Q: The target is a bacterial DUF2384 domain-containing protein, or possibly one domain of it.

Target sequence: MDVSEKGKASREEVFRRAEEIFEDQTTAWLNSPIPALGGQIPAELLGTPEGIELVLKILGRIEYGVYS

Starting minibinder: GKKEKEAKKILLQLLQWASASEGDLHEVLKELLEKMAKKNGVDVDVDTLTNKEIIHAIRKIIKEHNVDAEELQKDMMEAMAEVAKRR

Predicted starting complex, target first:
């Protein structure tokens, strides 16, 4: 990963939170098209701060789980 | 094993789909865990758990009680229907 230390720390947060939810399926989730992201693949979004923030938001939705 | 991996894939698909949905993921997960726990003799109070804790408990039941993908798919569909019926 060739991104700055700030980007590295933010991507590490993505992996940490995803691993807490998905465990051994973390890589599979990160590399799957996700409907909440319009079919985009989370791992492909981690190159920008905006993409990282979107992925973290989706992880929060899953962790918290309330939409109603 | 392979059967556990297939069943966990069904759970992963639910989480991928539901994250985009206006549906109530927490309620569906609670209903699913309740069904699986009762079928397998697991003692759990679903109303005390976060989504993360429920997801982990479901995975544990899949592994420890050899839940297969077809059974999980059926339970998941029934849980979704039960939650929809209450609304």
């Amino acid at each position: 990963m060739d991104v700055s230390e700030k980007g590295k720390a933010s991507r590490e947060e993505v992996f940490r939170r995803a691993e807490e939810i998905f465990e051994d399926q973390t890589t599979a989730w990160l590399n799957s098209p996700i409907p909440a992201l319009g079919g985009q693949i989370p791992a492909e979004l981690l190159g920008t701060p905006e993409g990282i923030e979107l992925v973290l938001k989706i992880l929060g939705r899953i962790e918290y789980g309330v939409y109603s | 094993g392979k059967k556990e991996k297939e069943a966990k894939k069904i759970l992963l698909q639910l989480l991928q789909w539901a994250s985009a949905s206006e549906g109530d993921l927490h309620e569906v997960l609670k209903e699913l865990l309740e069904k699986m726990a009762k079928k397998n003799g697991v003692d759990v109070d679903v109303d005390t758990l976060t989504n993360k804790e429920i997801i982990h408990a479901i995975r544990k039941i899949i592994k420890e009680h050899n839940v297969d993908a077809e059974e999980l798919q059926k339970d998941m569909m029934e849980a979704m229907a039960e939650v929809a019926k209450r609304r």

What is the site like?

A: It combines the target's hydrophobic I21, F22, W29, I34, P35 and I62 with its acidic E20, D24 and E63. The binder meets it mainly through helices 1 and 3. All structures and binding outcomes here are computed, not measured.

Q: Taking the starting binder as the reference, would one expect K9->Q with I55->Y to bind less well?

A: Yes, weaker binding is predicted. Position 9 only brushes the target's Q25 either way. Y55 gains contact with the target's I21 and Q25, but binder R59 loses I21 and F22, so the larger ring may disturb its neighbours.

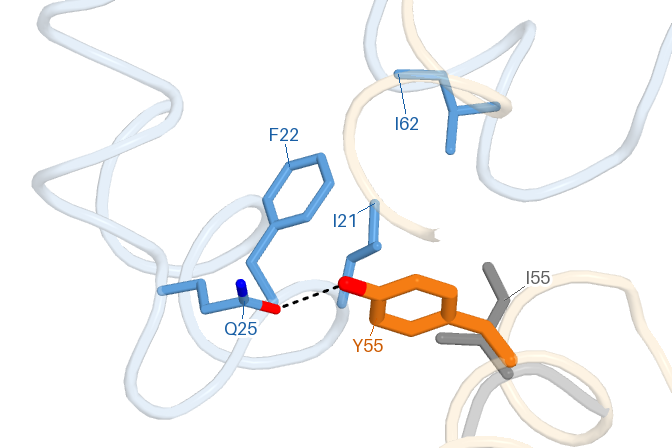
I55->Y near target I21, F22, Q25 and I62, with the old side chain gray, the new one orange and target residues blue. Throughout, dashed lines are the polar contacts of just the one model drawn; a bond that most other predictions lack is treated as absent in the text.

Q: How do K8->M, G23->L and D24->S affect recognition?

A: Predicted recognition suffers, and the binder cannot be placed reliably. Methionine cannot keep K8's salt bridge to the target's D24, but the two loop changes could also be responsible.

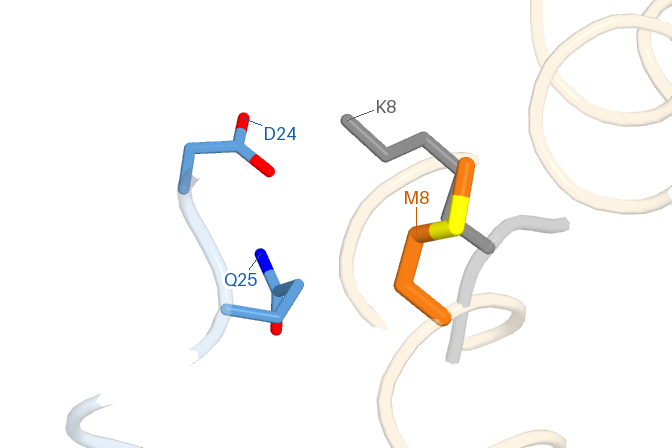
K8->M beside target D24 and Q25.

Q: Could L12->M, Q16->R and S19->Q boost binding?

A: No, they likely reduce it, leaving the binding position uncertain. The original residues touch the target's F22, W29, I34 and I62, a greasy surface that may not accommodate these longer, mostly polar replacements.

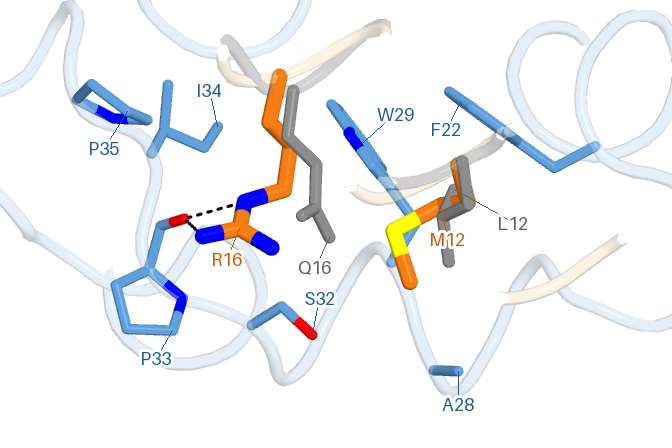
L12->M and Q16->R near target F22, W29, S32 and I34.

Q: What is your estimate for Q16->N, S19->I, E34->R and R59->F?

A: They strengthen binding, by this estimate, and become the reference. N16 trades a hydrogen bond to the target's S32 for bonds to W29 and the P33 backbone. Where serine met only the target's I62, I19 also reaches I58 and R61. F59 keeps the target's F22 but gives up a bond to the I21 backbone, and R34 has no lasting contact. Better hydrogen bonding and hydrophobic burial may both contribute.

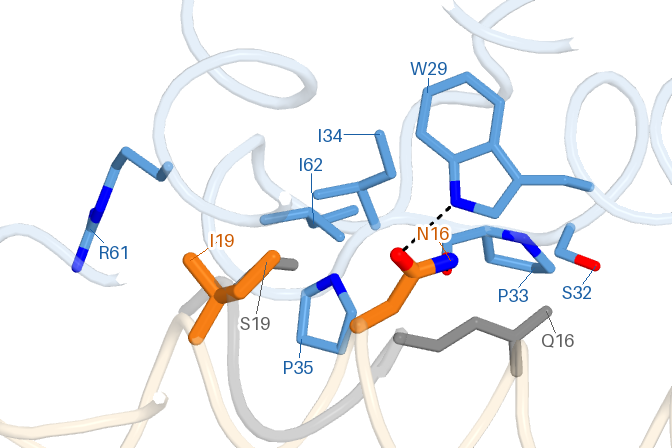
Q16->N and S19->I near target W29, P33, R61 and I62.

Q: Does the Q13->S, N16->L mutant show enhanced affinity?

A: No, predicted affinity is greatly diminished. L16 lies against the target's W29 and I34 but cannot make asparagine's hydrogen bonds, plausibly the main cost. Position 13 loses only a glancing contact with the target's S32.

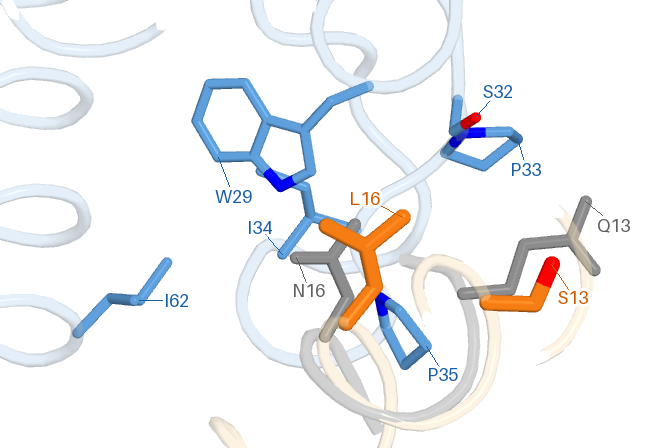
N16->L and Q13->S near target W29, S32, P33 and I34.

Q: Where does a mutant with K5->H, K8->Y, A20->M and F59->A land?

A: Far below the reference in predicted binding. Both lysines' salt bridges to the target's D24 vanish, A59 no longer reaches its F22, and M20 keeps its A36 but loses P35. Any of these could matter.

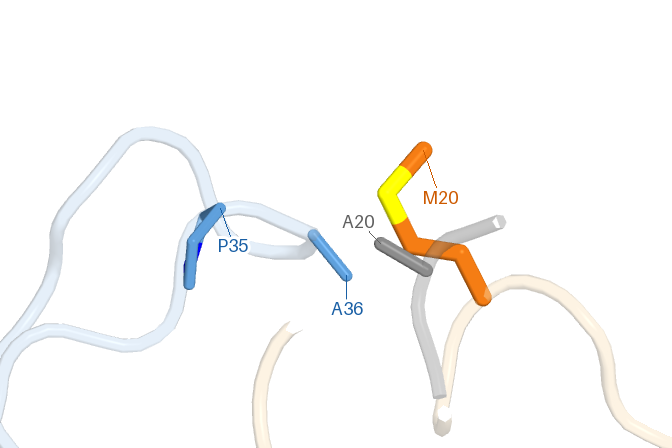
A20->M beside target P35 and A36.

Q: Would one expect K8->L with K9->L to weaken binding?

A: No, better binding is expected, and both carry forward. L8 still rests on the target's Q25, while L9 just grazes S32. The target's D24 now pairs with binder K63 instead of K8, and binder F59 gains the target's Q25. The salt bridge seems replaceable, and leucine also favors helices.

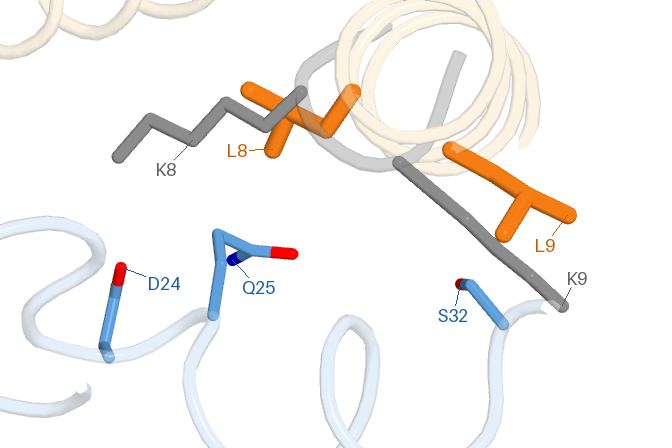
K8->L and K9->L near target D24, Q25 and S32.

Q: What do L8->S and K52->L do to recognition?

A: It suffers badly in the prediction. S8 still touches the target's Q25, with less surface to offer. L52 keeps the target's I21 but loses E20, perhaps because a greasy side chain suits that acid poorly.

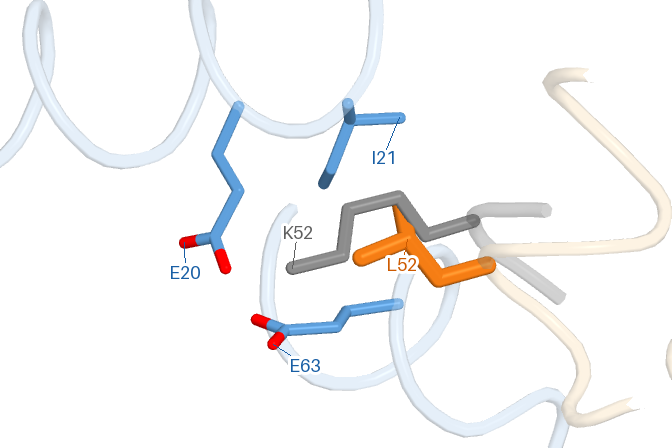
K52->L near target E20, I21 and E63.

Q: Could D24->N, L25->F, I55->F and H56->S improve binding?

A: No, they likely reduce it sharply. S56 loses histidine's hydrogen bonds to the target's E20 and I21 backbone. F25 only skims the target's I62, where leucine sat firmly, and N24 hardly reaches V66. F55 adds the target's I62, apparently without compensating.

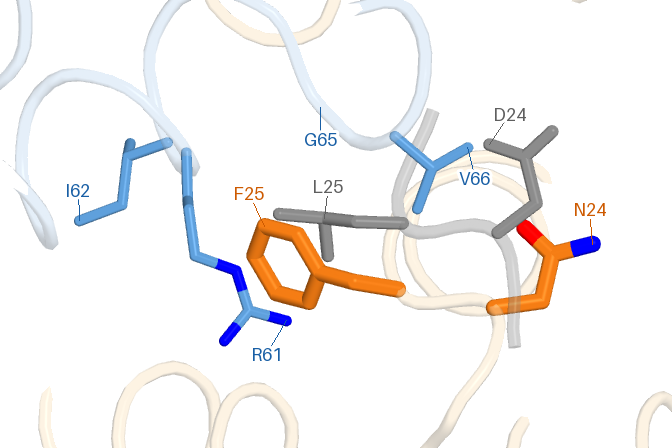
L25->F and D24->N near target R61, I62, G65 and V66.

Q: Do W17->Y and K52->F strengthen, weaken or preserve binding?

A: They weaken it, by this estimate. Either ring at 17 just brushes the target's P35. F52 keeps the target's E20 and I21 and adds E63, which binder N51 loses. An uncharged ring between two acids may be a poor trade for lysine.

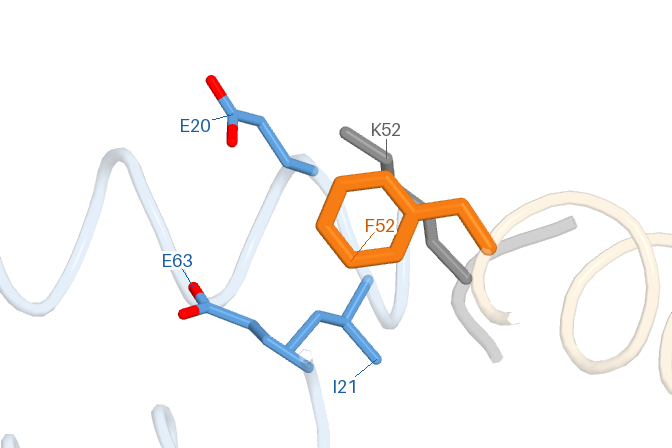
K52->F near target E20, I21 and E63.

Q: Is affinity enhanced by L12->F, L25->S and H26->L?

A: No, predicted affinity falls steeply, and no dependable binding arrangement emerges. L12 nestles among the target's F22, A28 and W29, where phenylalanine may be too bulky. Serine may also fail to replace L25 against the target's I62. H26 has no lasting contact to lose.

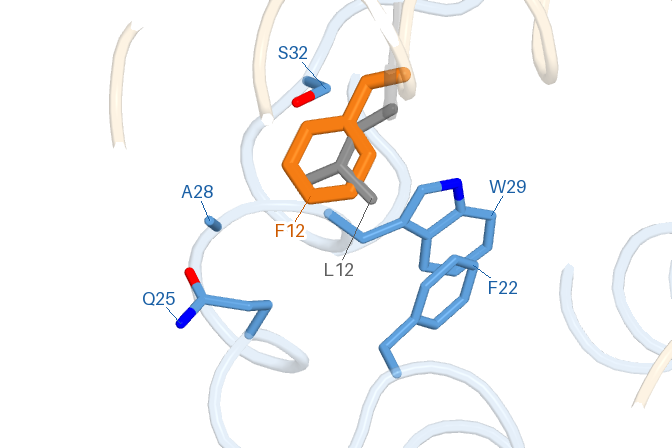
L12->F near target F22, A28 and W29.

Q: Where does the N51->I, I55->V mutant land?

A: Below the reference in predicted binding. I51 touches the target's I62 but loses asparagine's hydrogen bond to that backbone and its contact with E63. The shorter V55 scarcely reaches the target's I21, and binder L25 loses I62, suggesting a looser fit.

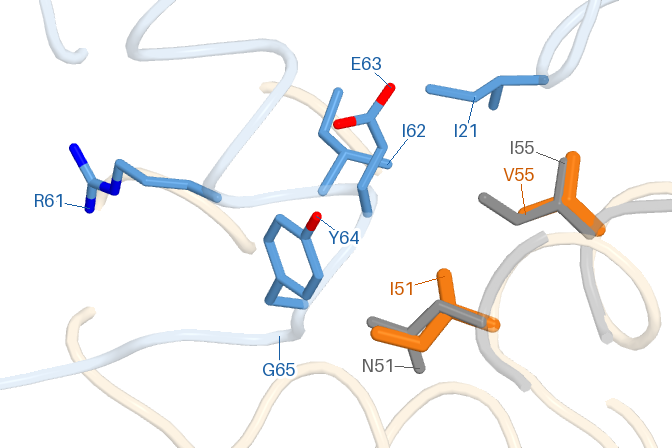
N51->I and I55->V near target I21, I62 and E63.

Q: Would one expect K52->R, K74->R and M76->G to bind less well?

A: No, comparable binding is expected, and the reference stays. R52 gives up the target's I21 and forms salt bridges with E20 and E63, while 74 and 76 lie off the interface. The contacts don't explain why nothing is gained.

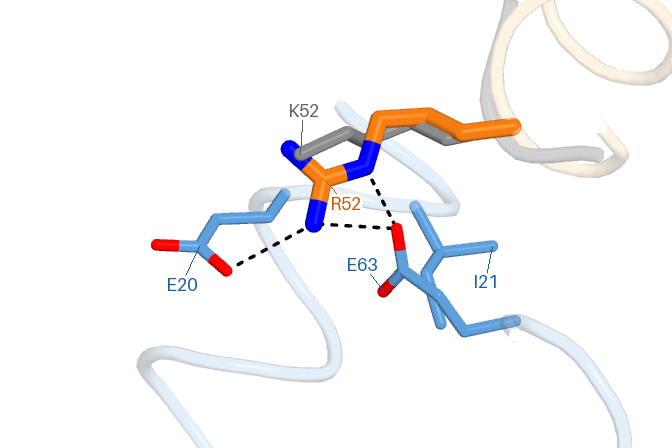
K52->R beside target E20, I21 and E63.

Q: How is recognition affected by L12->N, A20->V and I55->V?

A: Predicted recognition drops sharply. N12 keeps the target's W29 but loses F22 and A28, while the valines retain A36 and I21. A polar side chain in leucine's hydrophobic niche is the likeliest cause.

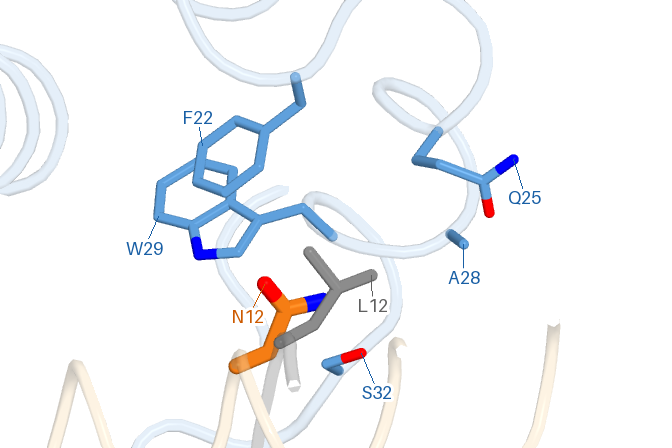
L12->N near target F22, A28 and W29.

Q: Could L12->T, A20->T and I55->V boost binding?

A: No, they likely reduce it greatly. T12 keeps the target's F22 and W29 but loses A28, T20 adds P35, and V55 only grazes I21. Binder N16 loses its bond to the target's P33, and binder I19 loses I62, so helix 1 may sit less snugly.

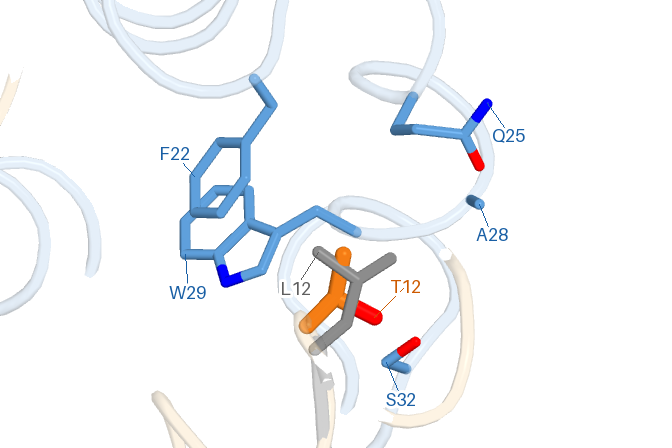
L12->T near target F22, A28 and W29.

Q: What is your estimate for K5->Q, L11->F and K52->R?

A: Binding strengthens, by this estimate, making this the reference. R52 again trades the target's I21 for salt bridges to E20 and E63. Positions 5 and 11 make no lasting target contact before or after. Since the earlier R52 mutant only ties, arginine alone cannot be credited.

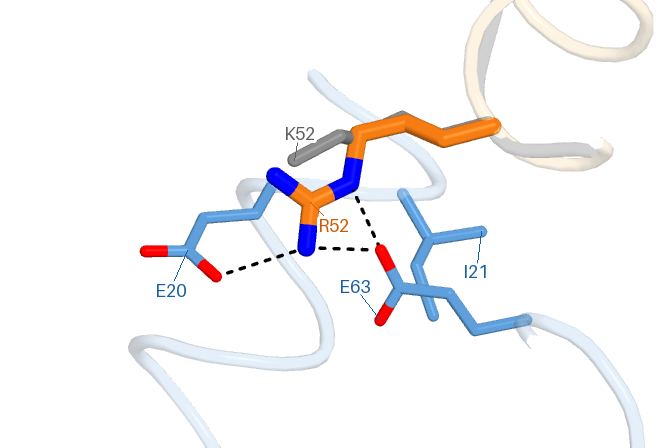
K52->R next to target E20, I21 and E63.

Q: Which design is best overall?

A: That one, with a confidently modelled interface and far better predicted binding than the start. It carries K5->Q, K8->L, K9->L, L11->F, Q16->N, S19->I, E34->R, K52->R and R59->F.

Final sequence: GKKEQEALLIFLQLLNWAIASEGDLHEVLKELLRKMAKKNGVDVDVDTLTNREIIHAIFKIIKEHNVDAEELQKDMMEAMAEVAKRR

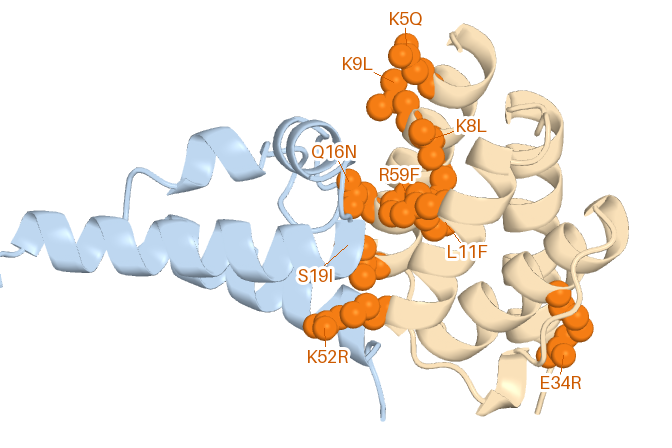
The final complex, target pale blue and binder pale orange, with side chains that differ from the start as orange spheres.

Q: What does this target want from a binder?

A: The predictions favor hydrophobic side chains of fitting size: L12 among the target's F22, A28 and W29; L15, I19 and L25 around its I62; I55 on its I21; L8 and F59 by its Q25 and F22; and a small A20 against its P35 and A36.

They also favor well-placed polar groups. Binder N16, N51 and H56 hydrogen-bond to the target's backbone, with N16 also bonding to W29. Binder R52 and K63 supply positive charge to the target's E20, E63 and D24.

Although the changes come in groups, blurring individual effects, the predictions argue against polar or bulkier residues at 12, resizing 20, 25 or 55, removing the charge at 52, and giving up the hydrogen bonds at 16, 51 or 56.